# A nanobody against an octopus Mind bomb SH3 repeat protein

The target, an octopus Mind bomb SH3 repeat domain-containing protein (possibly one domain of it): MGLIVSRRKFKEDELVKVNVDVDMLKMMQKGHGGWDPRMEDLIGQVGSVHGIYPSGDVVVEYREIRAYLTFNPDALTKVNQ

The starting nanobody: EVQLQESGGGLVQAGGSLRLSCAASGSISSDDLLGWYRQAPGKQREVVAVIVSVTSTLYVDSVKGRFTISRDNAKNTVYLQMNSLKPEDTAVYYCNVYDRRLNKILEWGKGTLVTVSS

Here is the predicted structure of the unmutated complex.
Amino acid sequence: MGLIVSRRKFKEDELVKVNVDVDMLKMMQKGHGGWDPRMEDLIGQVGSVHGIYPSGDVVVEYREIRAYLTFNPDALTKVNQ
Amino acid sequence: EVQLQESGGGLVQAGGSLRLSCAASGSISSDDLLGWYRQAPGKQREVVAVIVSVTSTLYVDSVKGRFTISRDNAKNTVYLQMNSLKPEDTAVYYCNVYDRRLNKILEWGKGTLVTVSS
């Protein structure tokens, strides 16, 4: 297919949020950065894209807790696109 | 408002197959997550299968290769095809819709019992 649709959803500094159920997130994180206990409380919270691995996994910055967390891109959506 | 109704459960011998259906009333967005969960007696509810997108579906390890989740948008229905059933698959099966804009489960179904005898 000559047109690549949605493969590169995110770019640096975009605002994103985790918007999946917690049990879905745990399953999605396997092989995509793994689970961090703080992630449950971050569901629905806005963070900014810090970087994107070649795999497509997204590093999100949460300034209020001074953390960088890696998410499966399937768990994220853009905020205010 | 969305309402969900599961069907297709029943008693089946080990090695058998069942197809669960989840009919939805009301609109389901293409961005919503559609999933099947199950709860066995005395256990916590677990995710079984999730449709994330047209190209991405996820399964719990214990059902990979045996269960298939699918969607028929014309019928507004989600299916779970369960093959090679084991007694360990005995549970009440629930479908749900997770609304990604609201960040919450929009609706749970009432559940359908699957019993797999040895």

The site includes the target's helical residues Met24, Met27, Met28 and Asp74, and a loop running from Asn19 to Asp21. The binder meets it with all three CDR loops and part of its framework, numbered here sequentially rather than by an antibody scheme. All structures and outcomes are computed predictions, and none comes from an assay.

## CDR3 and its surroundings

The first design carries R100Q in CDR3. The binder's Arg100 packs on target Asn19 and hydrogen-bonds to it and to the backbone of Asp74. Adding R100Q should make binding weaker. No reliable pose emerges, but the shorter, neutral glutamine may be unable to anchor the loop in this setting.

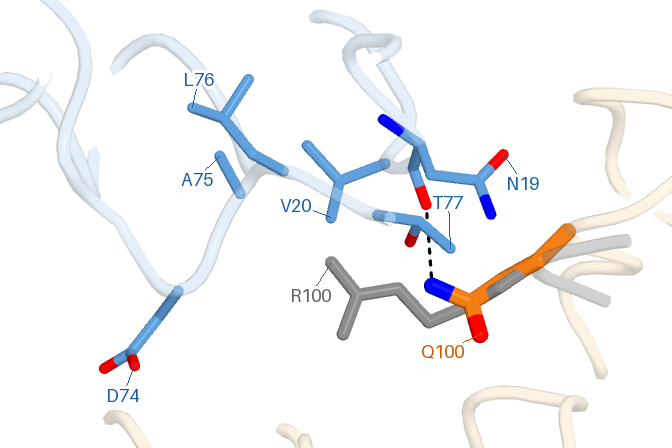
R100Q near target Asn19 and Asp74, with the old side chain gray, the new one orange and target residues blue. These views use one predicted model apiece and draw its polar contacts as dashes; some don't hold up in repeat predictions, and the text doesn't count them.

The next design combines R100Q with S56R and K104R. Binder Ser56, in CDR2, hydrogen-bonds to target Asp74, while Lys104 has no steady contact. The set is likely to be strongly detrimental to binding, relative to the starting design. The pose is uncertain, though disturbing both partners of Asp74 at once is a possible cause.

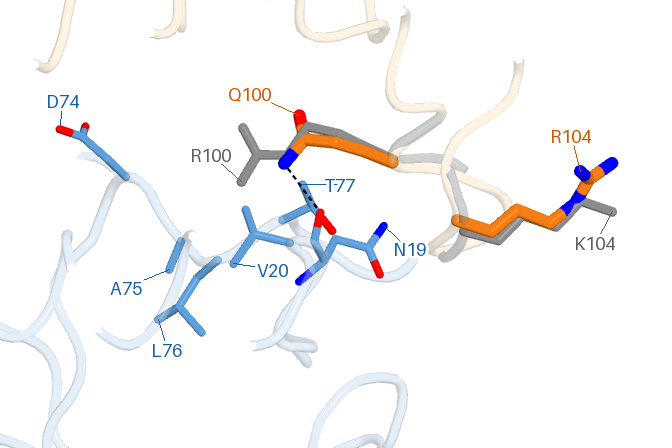
R100Q and K104R, with target Asn19, Val20 and Asp74.

The binder is altered by V54E, at a CDR2 valine with no steady target contact. Its predicted grip stays about as it was. The glutamate finds no partner either, which probably explains the indifference.

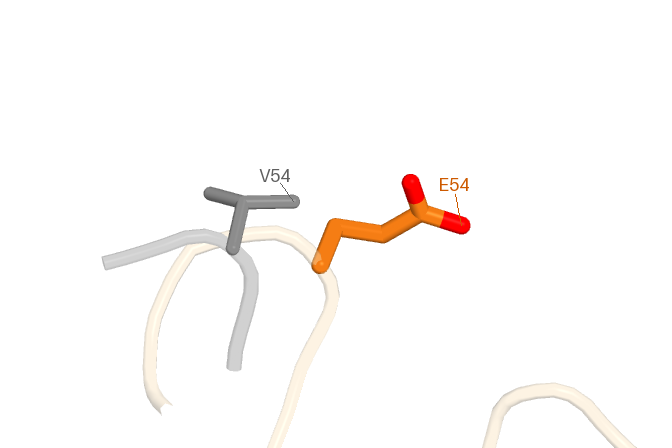
V54E, with no target residue close enough to draw.

L33I, Y98R and N103G come together. Binder Leu33 rests on target Val20 and Met24, Tyr98 covers Asn19 through Asp21 and bonds to the Val20 backbone, and Asn103 packs on Asn19. These replacements should weaken binding. No dependable pose results; losing an aromatic ring and a polar side chain along one target loop may be responsible.

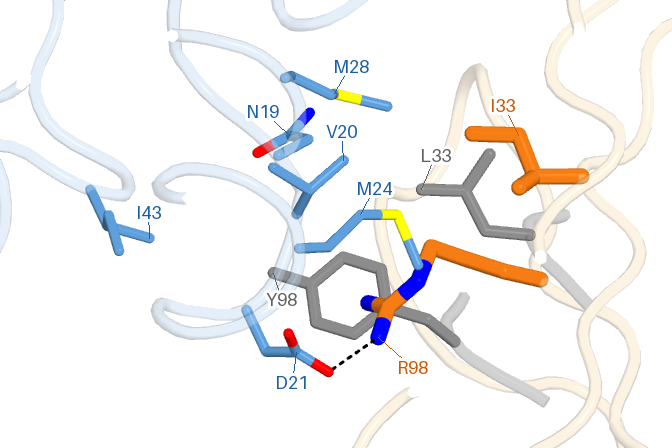
Y98R and L33I, with target Asn19, Val20, Asp21 and Met24.

Another design carries V50L, Y59H and R100I. Binder Val50 packs on target Met24, Tyr59 grazes Met27, and Arg100 bonds to Asn19 and Asp74. The combination is likely to be very harmful to binding. The model cannot place it confidently. Isoleucine's side chain cannot form hydrogen bonds and leucine might crowd Met24, but neither effect is isolated.

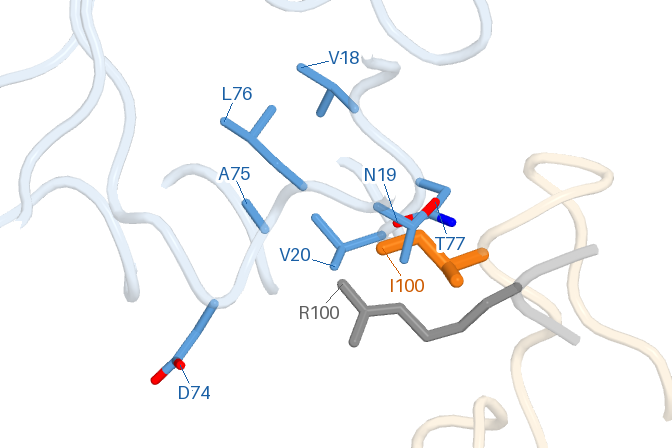
R100I laid onto the earlier design's pose, near target Asn19 and Asp74.

## CDR2 and the helical face

The binder is next altered by L58Y, R100Q and R101L. Its Leu58 packs on target Met27 and Met28, Arg100 holds Asn19 and Asp74, and Arg101 brushes Lys17. The predicted grip tightens greatly, making this the best design so far, and all three replacements carry forward.

Tyr58 keeps the methionine packing and adds hydrogen bonds to target Asn72 and Asp74. Gln100 retains backbone-mediated bonds to Asn19 and Asp74 and reaches Arg7 and Arg8, while Leu101 only skims the target. Binder Asp31 and Asp61 gain salt bridges to target Arg7 and Lys30, respectively, although Leu33 loses its packing. Since R100Q alone is unfavorable, the gain seems to depend on its companions, plausibly the tyrosine, which suits both the greasy patch and its polar rim.

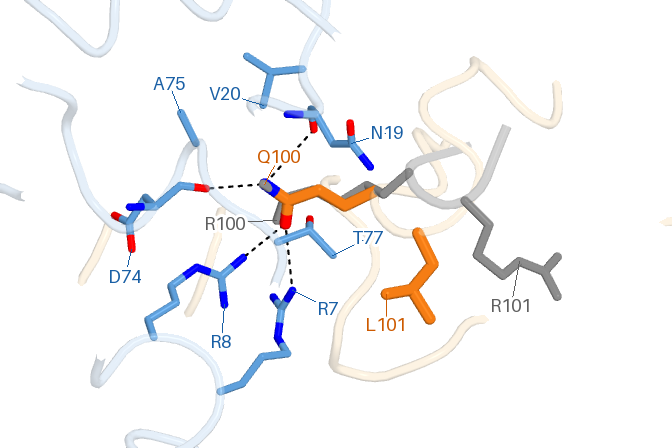
R100Q and R101L, with target Arg7, Arg8, Asn19 and Asp74.

Y58H, Y59F and L101R follow. Binder Tyr58 spans the target's methionines, Asn72 and Asp74, while Tyr59 and Leu101 make only glancing contact. Adding these should make binding little different, so they are not kept. His58 preserves the packing and the Asp74 bond but loses the Asn72 bond. Phe59 still grazes Met27, and Arg101 bonds to the backbone of target Gln81. Another polar ring apparently serves at position 58, unless Arg101 masks a loss.

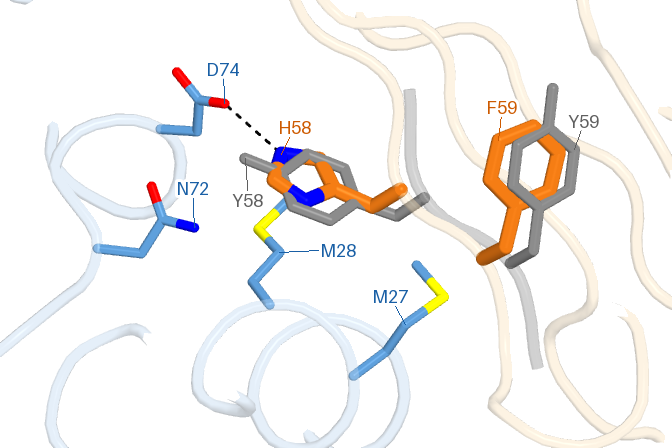
Y58H and Y59F, with target Met27, Met28, Asn72 and Asp74.

S56R alone replaces the serine that hydrogen-bonds to target Asp74. Relative to the best design so far, it is likely detrimental to binding. Arg56 forms a salt bridge with Asp74 and binder Leu33 regains packing, but Gln100 loses its bonds to target Arg8 and the Asp74 backbone, and Tyr98 its bond to the Asp21 backbone. In this background, those losses may outweigh the new charge pair.

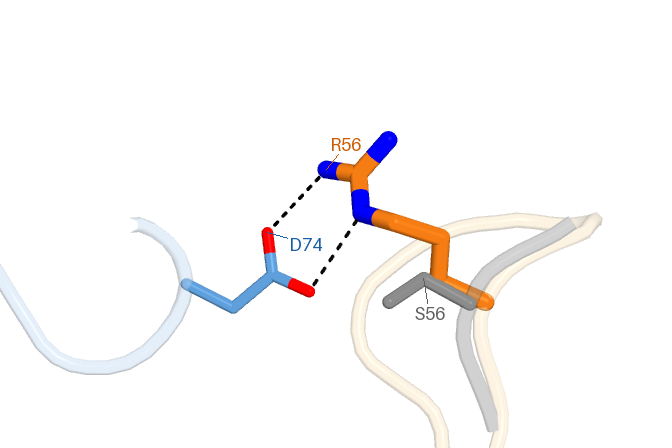
S56R beside target Asp74.

## The edges of the interface

The binder is altered by D32N, at a CDR1 aspartate without steady target contact. Its modelled grip tightens, and Asn32 joins the best design so far. The asparagine makes no steady contact either, so the contacts do not explain the gain.

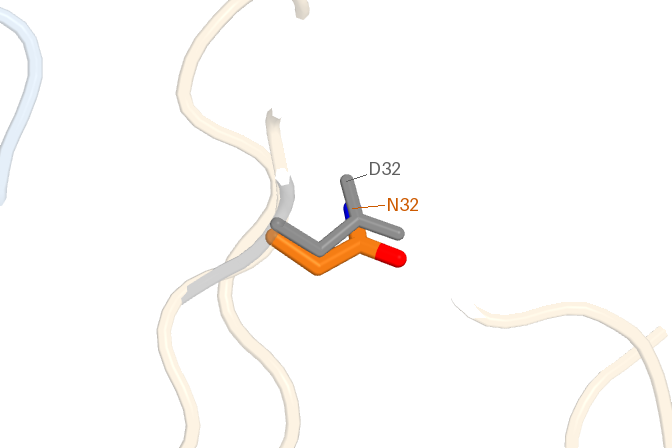
D32N, with no target residue within drawing range.

I105T replaces a CDR3 isoleucine that just brushes target Asp21. Adding it should make binding tighter, and it too carries forward. Thr105 has no steady target contact. A smaller, more polar residue may suit this edge, but no new interaction accounts for the result.

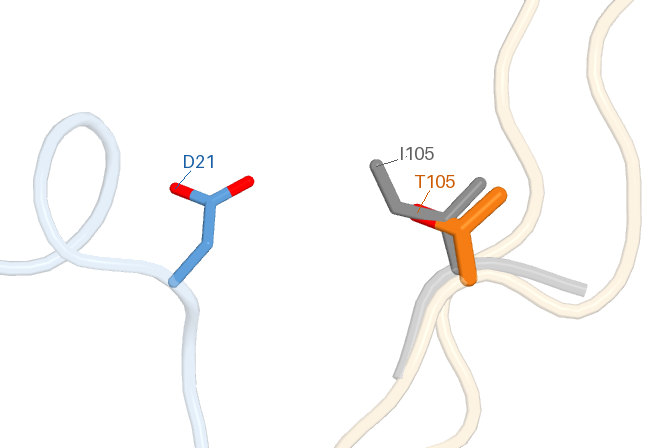
I105T near target Asp21.

## Polar partners and the methionine patch

S56R returns, now alongside Asn32 and Thr105, again replacing the serine bonded to target Asp74. It is likely neutral for binding and is set aside. Arg56 bridges to Asp74 but lies near the like-charged target Arg8, so attraction and repulsion may cancel. This time binder Gln100 keeps its hydrogen bonds and loses only its packing on Asn19.

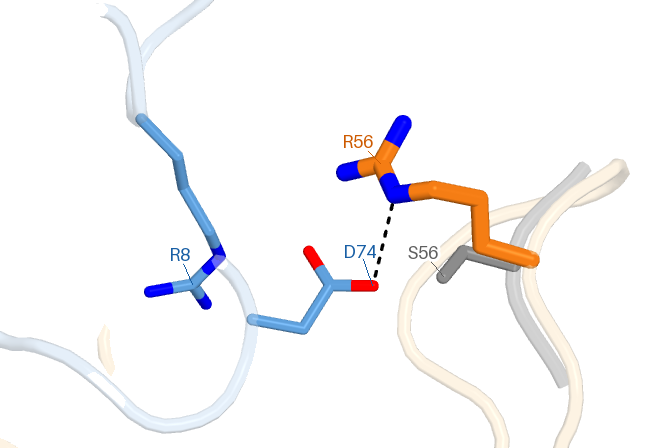
S56R with target Arg8 and Asp74.

The binder is altered by D31E, S56T and N96H. Its Asp31 pairs with target Arg7, Ser56 bonds to Asp74, and Asn96 grazes Met24. The predicted grip is essentially unchanged, and none is kept. Glu31 preserves the salt bridge, Thr56 gives up the hydrogen bond, and His96 skims Asp21 and Met24. Renewed packing of binder Leu33 on Met24 may offset the lost bond.

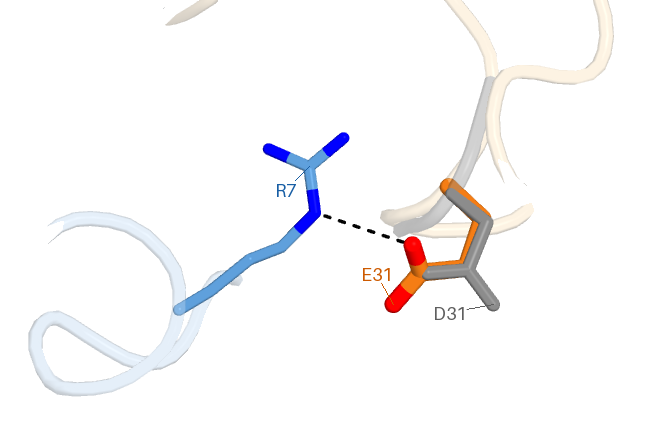
D31E beside target Arg7.

V50W, S56K and Y58S all fall in CDR2. Binder Val50 packs on target Met24 and Met27, Ser56 bonds to Asp74, and Tyr58 links the methionine patch to Asn72 and Asp74. Together they should make binding much weaker. No trustworthy pose is found. Tryptophan may be too bulky for the valine's space and serine too small to replace the ring, though their effects cannot be separated.

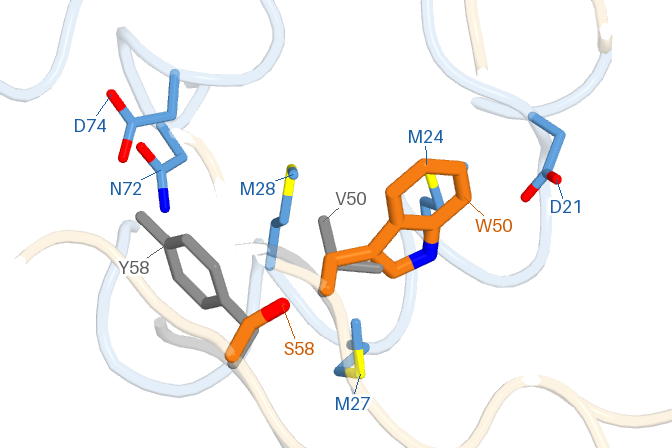
Y58S and V50W laid onto the earlier design's pose, with target Met24, Met27, Met28, Asn72 and Asp74.

V54E is tried in the current background, where Val54 still lacks a steady contact. It is likely neutral for binding and is not retained. The backbone of binder Ser30 gains a bond to target Arg7, but Glu54 itself again has no partner, probably leaving its charge in solvent.

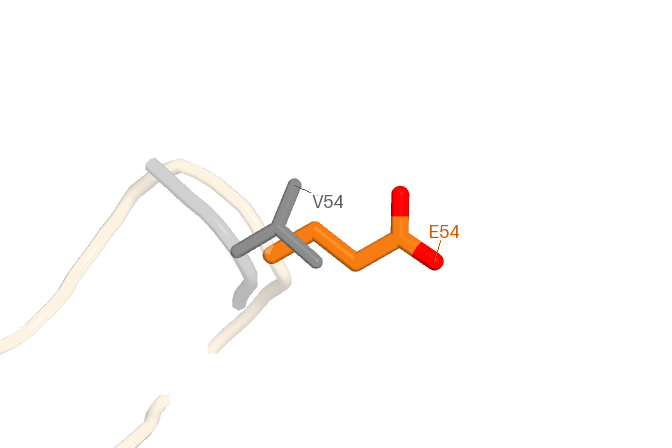
V54E, with no target residue near enough to show.

The binder is altered by Y59M, at the tyrosine that grazes target Met27. Its computed grip holds about steady, and Tyr59 stays. Met59 makes the same faint contact, while binder Gln100 loses its packing on Asn19. Position 59 seems too peripheral for its ring to matter much.

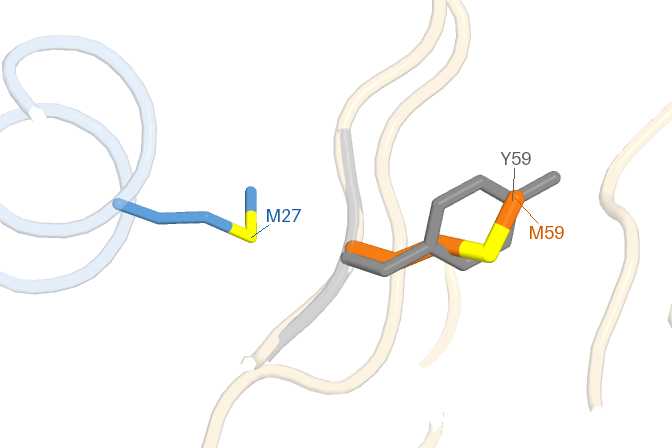
Y59M near target Met27.

## The Asn19 loop and the Arg7–Arg8 pair

N103F replaces a CDR3 asparagine that packs on target Asn19 and hydrogen-bonds to it and to the Val20 backbone. Adding it should make binding far weaker. Phe103 packs on Asn19, Val20 and Ile43 but cannot make those bonds. Binder Tyr98 also loses its packing on Asp21, and Gln100 a backbone bond to Thr77. Hydrophobic contact is apparently a poor exchange for polar pairing here.

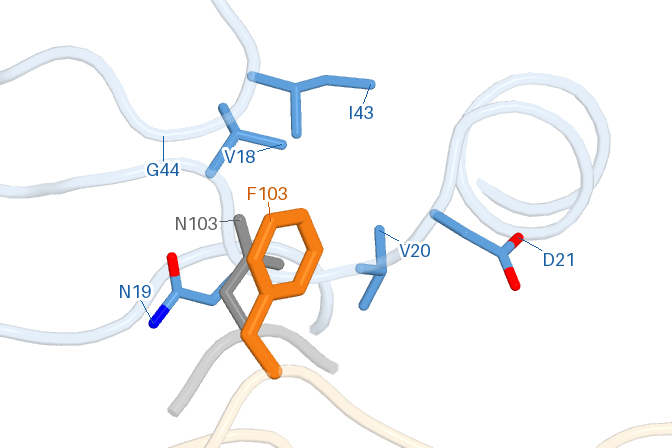
N103F with target Asn19, Val20 and Ile43.

D31E, Y98W and L101Y are combined. Binder Asp31 pairs with target Arg7, Tyr98 packs on Val20, Asp21 and Met24, and Leu101 skims Asn19 and Thr77. The set is likely neutral for binding and is not adopted. Glu31 keeps the salt bridge, Trp98 keeps the packing and bonds to the Asn19 backbone, and Tyr101 bonds to Arg7 and rests on Thr77. These gains may be offset by lost hydrogen bonds from binder Gln100 to Thr77 and from Asn103 to Asn19.

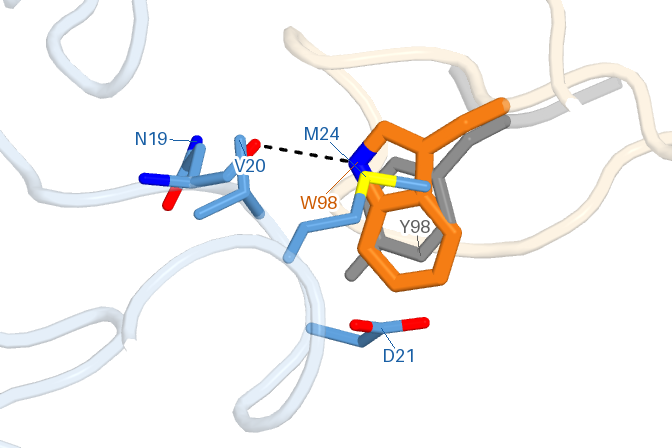
Y98W with target Asn19, Val20, Asp21 and Met24.

The binder is altered by V54E, T55G and S56R. Its Val54 and Thr55 have no steady contacts, and Ser56 bonds to target Asp74. The predicted grip tightens, and all three are kept. Glu54 now forms a salt bridge with target Arg8, and Arg56 with Asp74, although each also lies near a like charge. Gly55 stays out of contact. Neither V54E nor S56R helps alone, so they may balance each other's charges, perhaps with glycine letting the loop adjust.

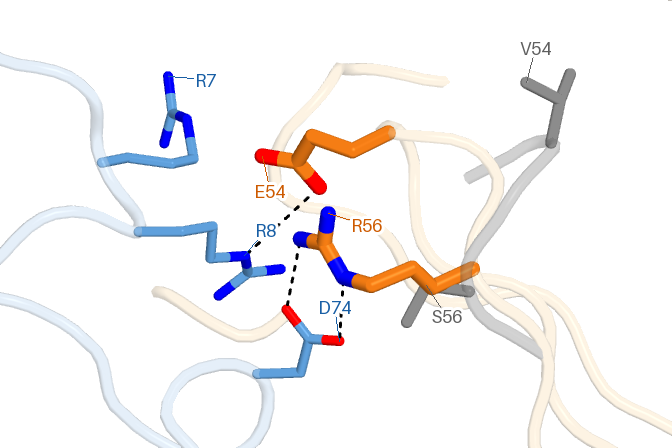
S56R and V54E, with target Arg7, Arg8 and Asp74.

## The interface as a whole

The best design overall carries D32N, V54E, T55G, S56R, L58Y, R100Q, R101L and I105T. It has a confidently modelled interface and is predicted to bind far better than the start.

Its sequence: EVQLQESGGGLVQAGGSLRLSCAASGSISSDNLLGWYRQAPGKQREVVAVIVSEGRTYYVDSVKGRFTISRDNAKNTVYLQMNSLKPEDTAVYYCNVYDQLLNKTLEWGKGTLVTVSS

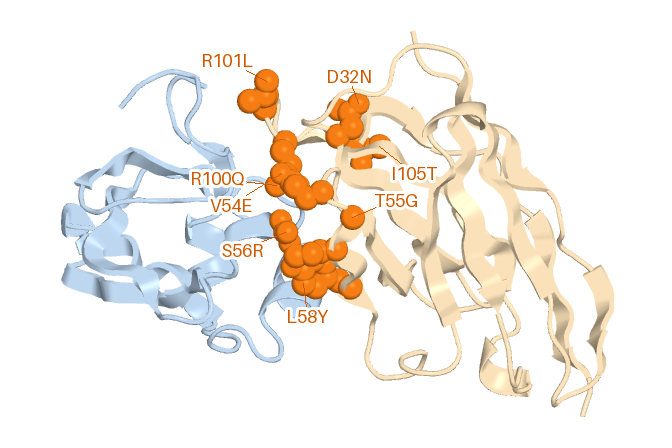
The final complex, with the target pale blue, the binder pale orange and side chains that differ from the start as orange spheres.

The predictions favor covering the target's methionine patch with compact hydrophobic side chains at binder positions 33, 47 and 50, flanked by rings: tyrosine or possibly histidine at 58, and tyrosine or tryptophan at 98. Along the target's Asn19 loop they favor hydrogen bonders, namely Tyr37, Asn103 and, in the company of Tyr58, Gln100.

Around the rim, the favored pattern is complementary charge. An acid at binder position 31 faces target Arg7, Asp61 faces Lys30, and Glu54 and Arg56, introduced together with Gly55, face Arg8 and Asp74. Asn32 and Thr105 are favored for reasons the contacts leave open, while positions 59 and 101 appear tolerant.

The predictions argue against phenylalanine at 103 and against introducing Gln100 or Arg56 alone. More tentatively, since the evidence comes from combined replacements, they disfavor enlarging Val50, putting isoleucine at 100, or removing the ring at 58 or 98.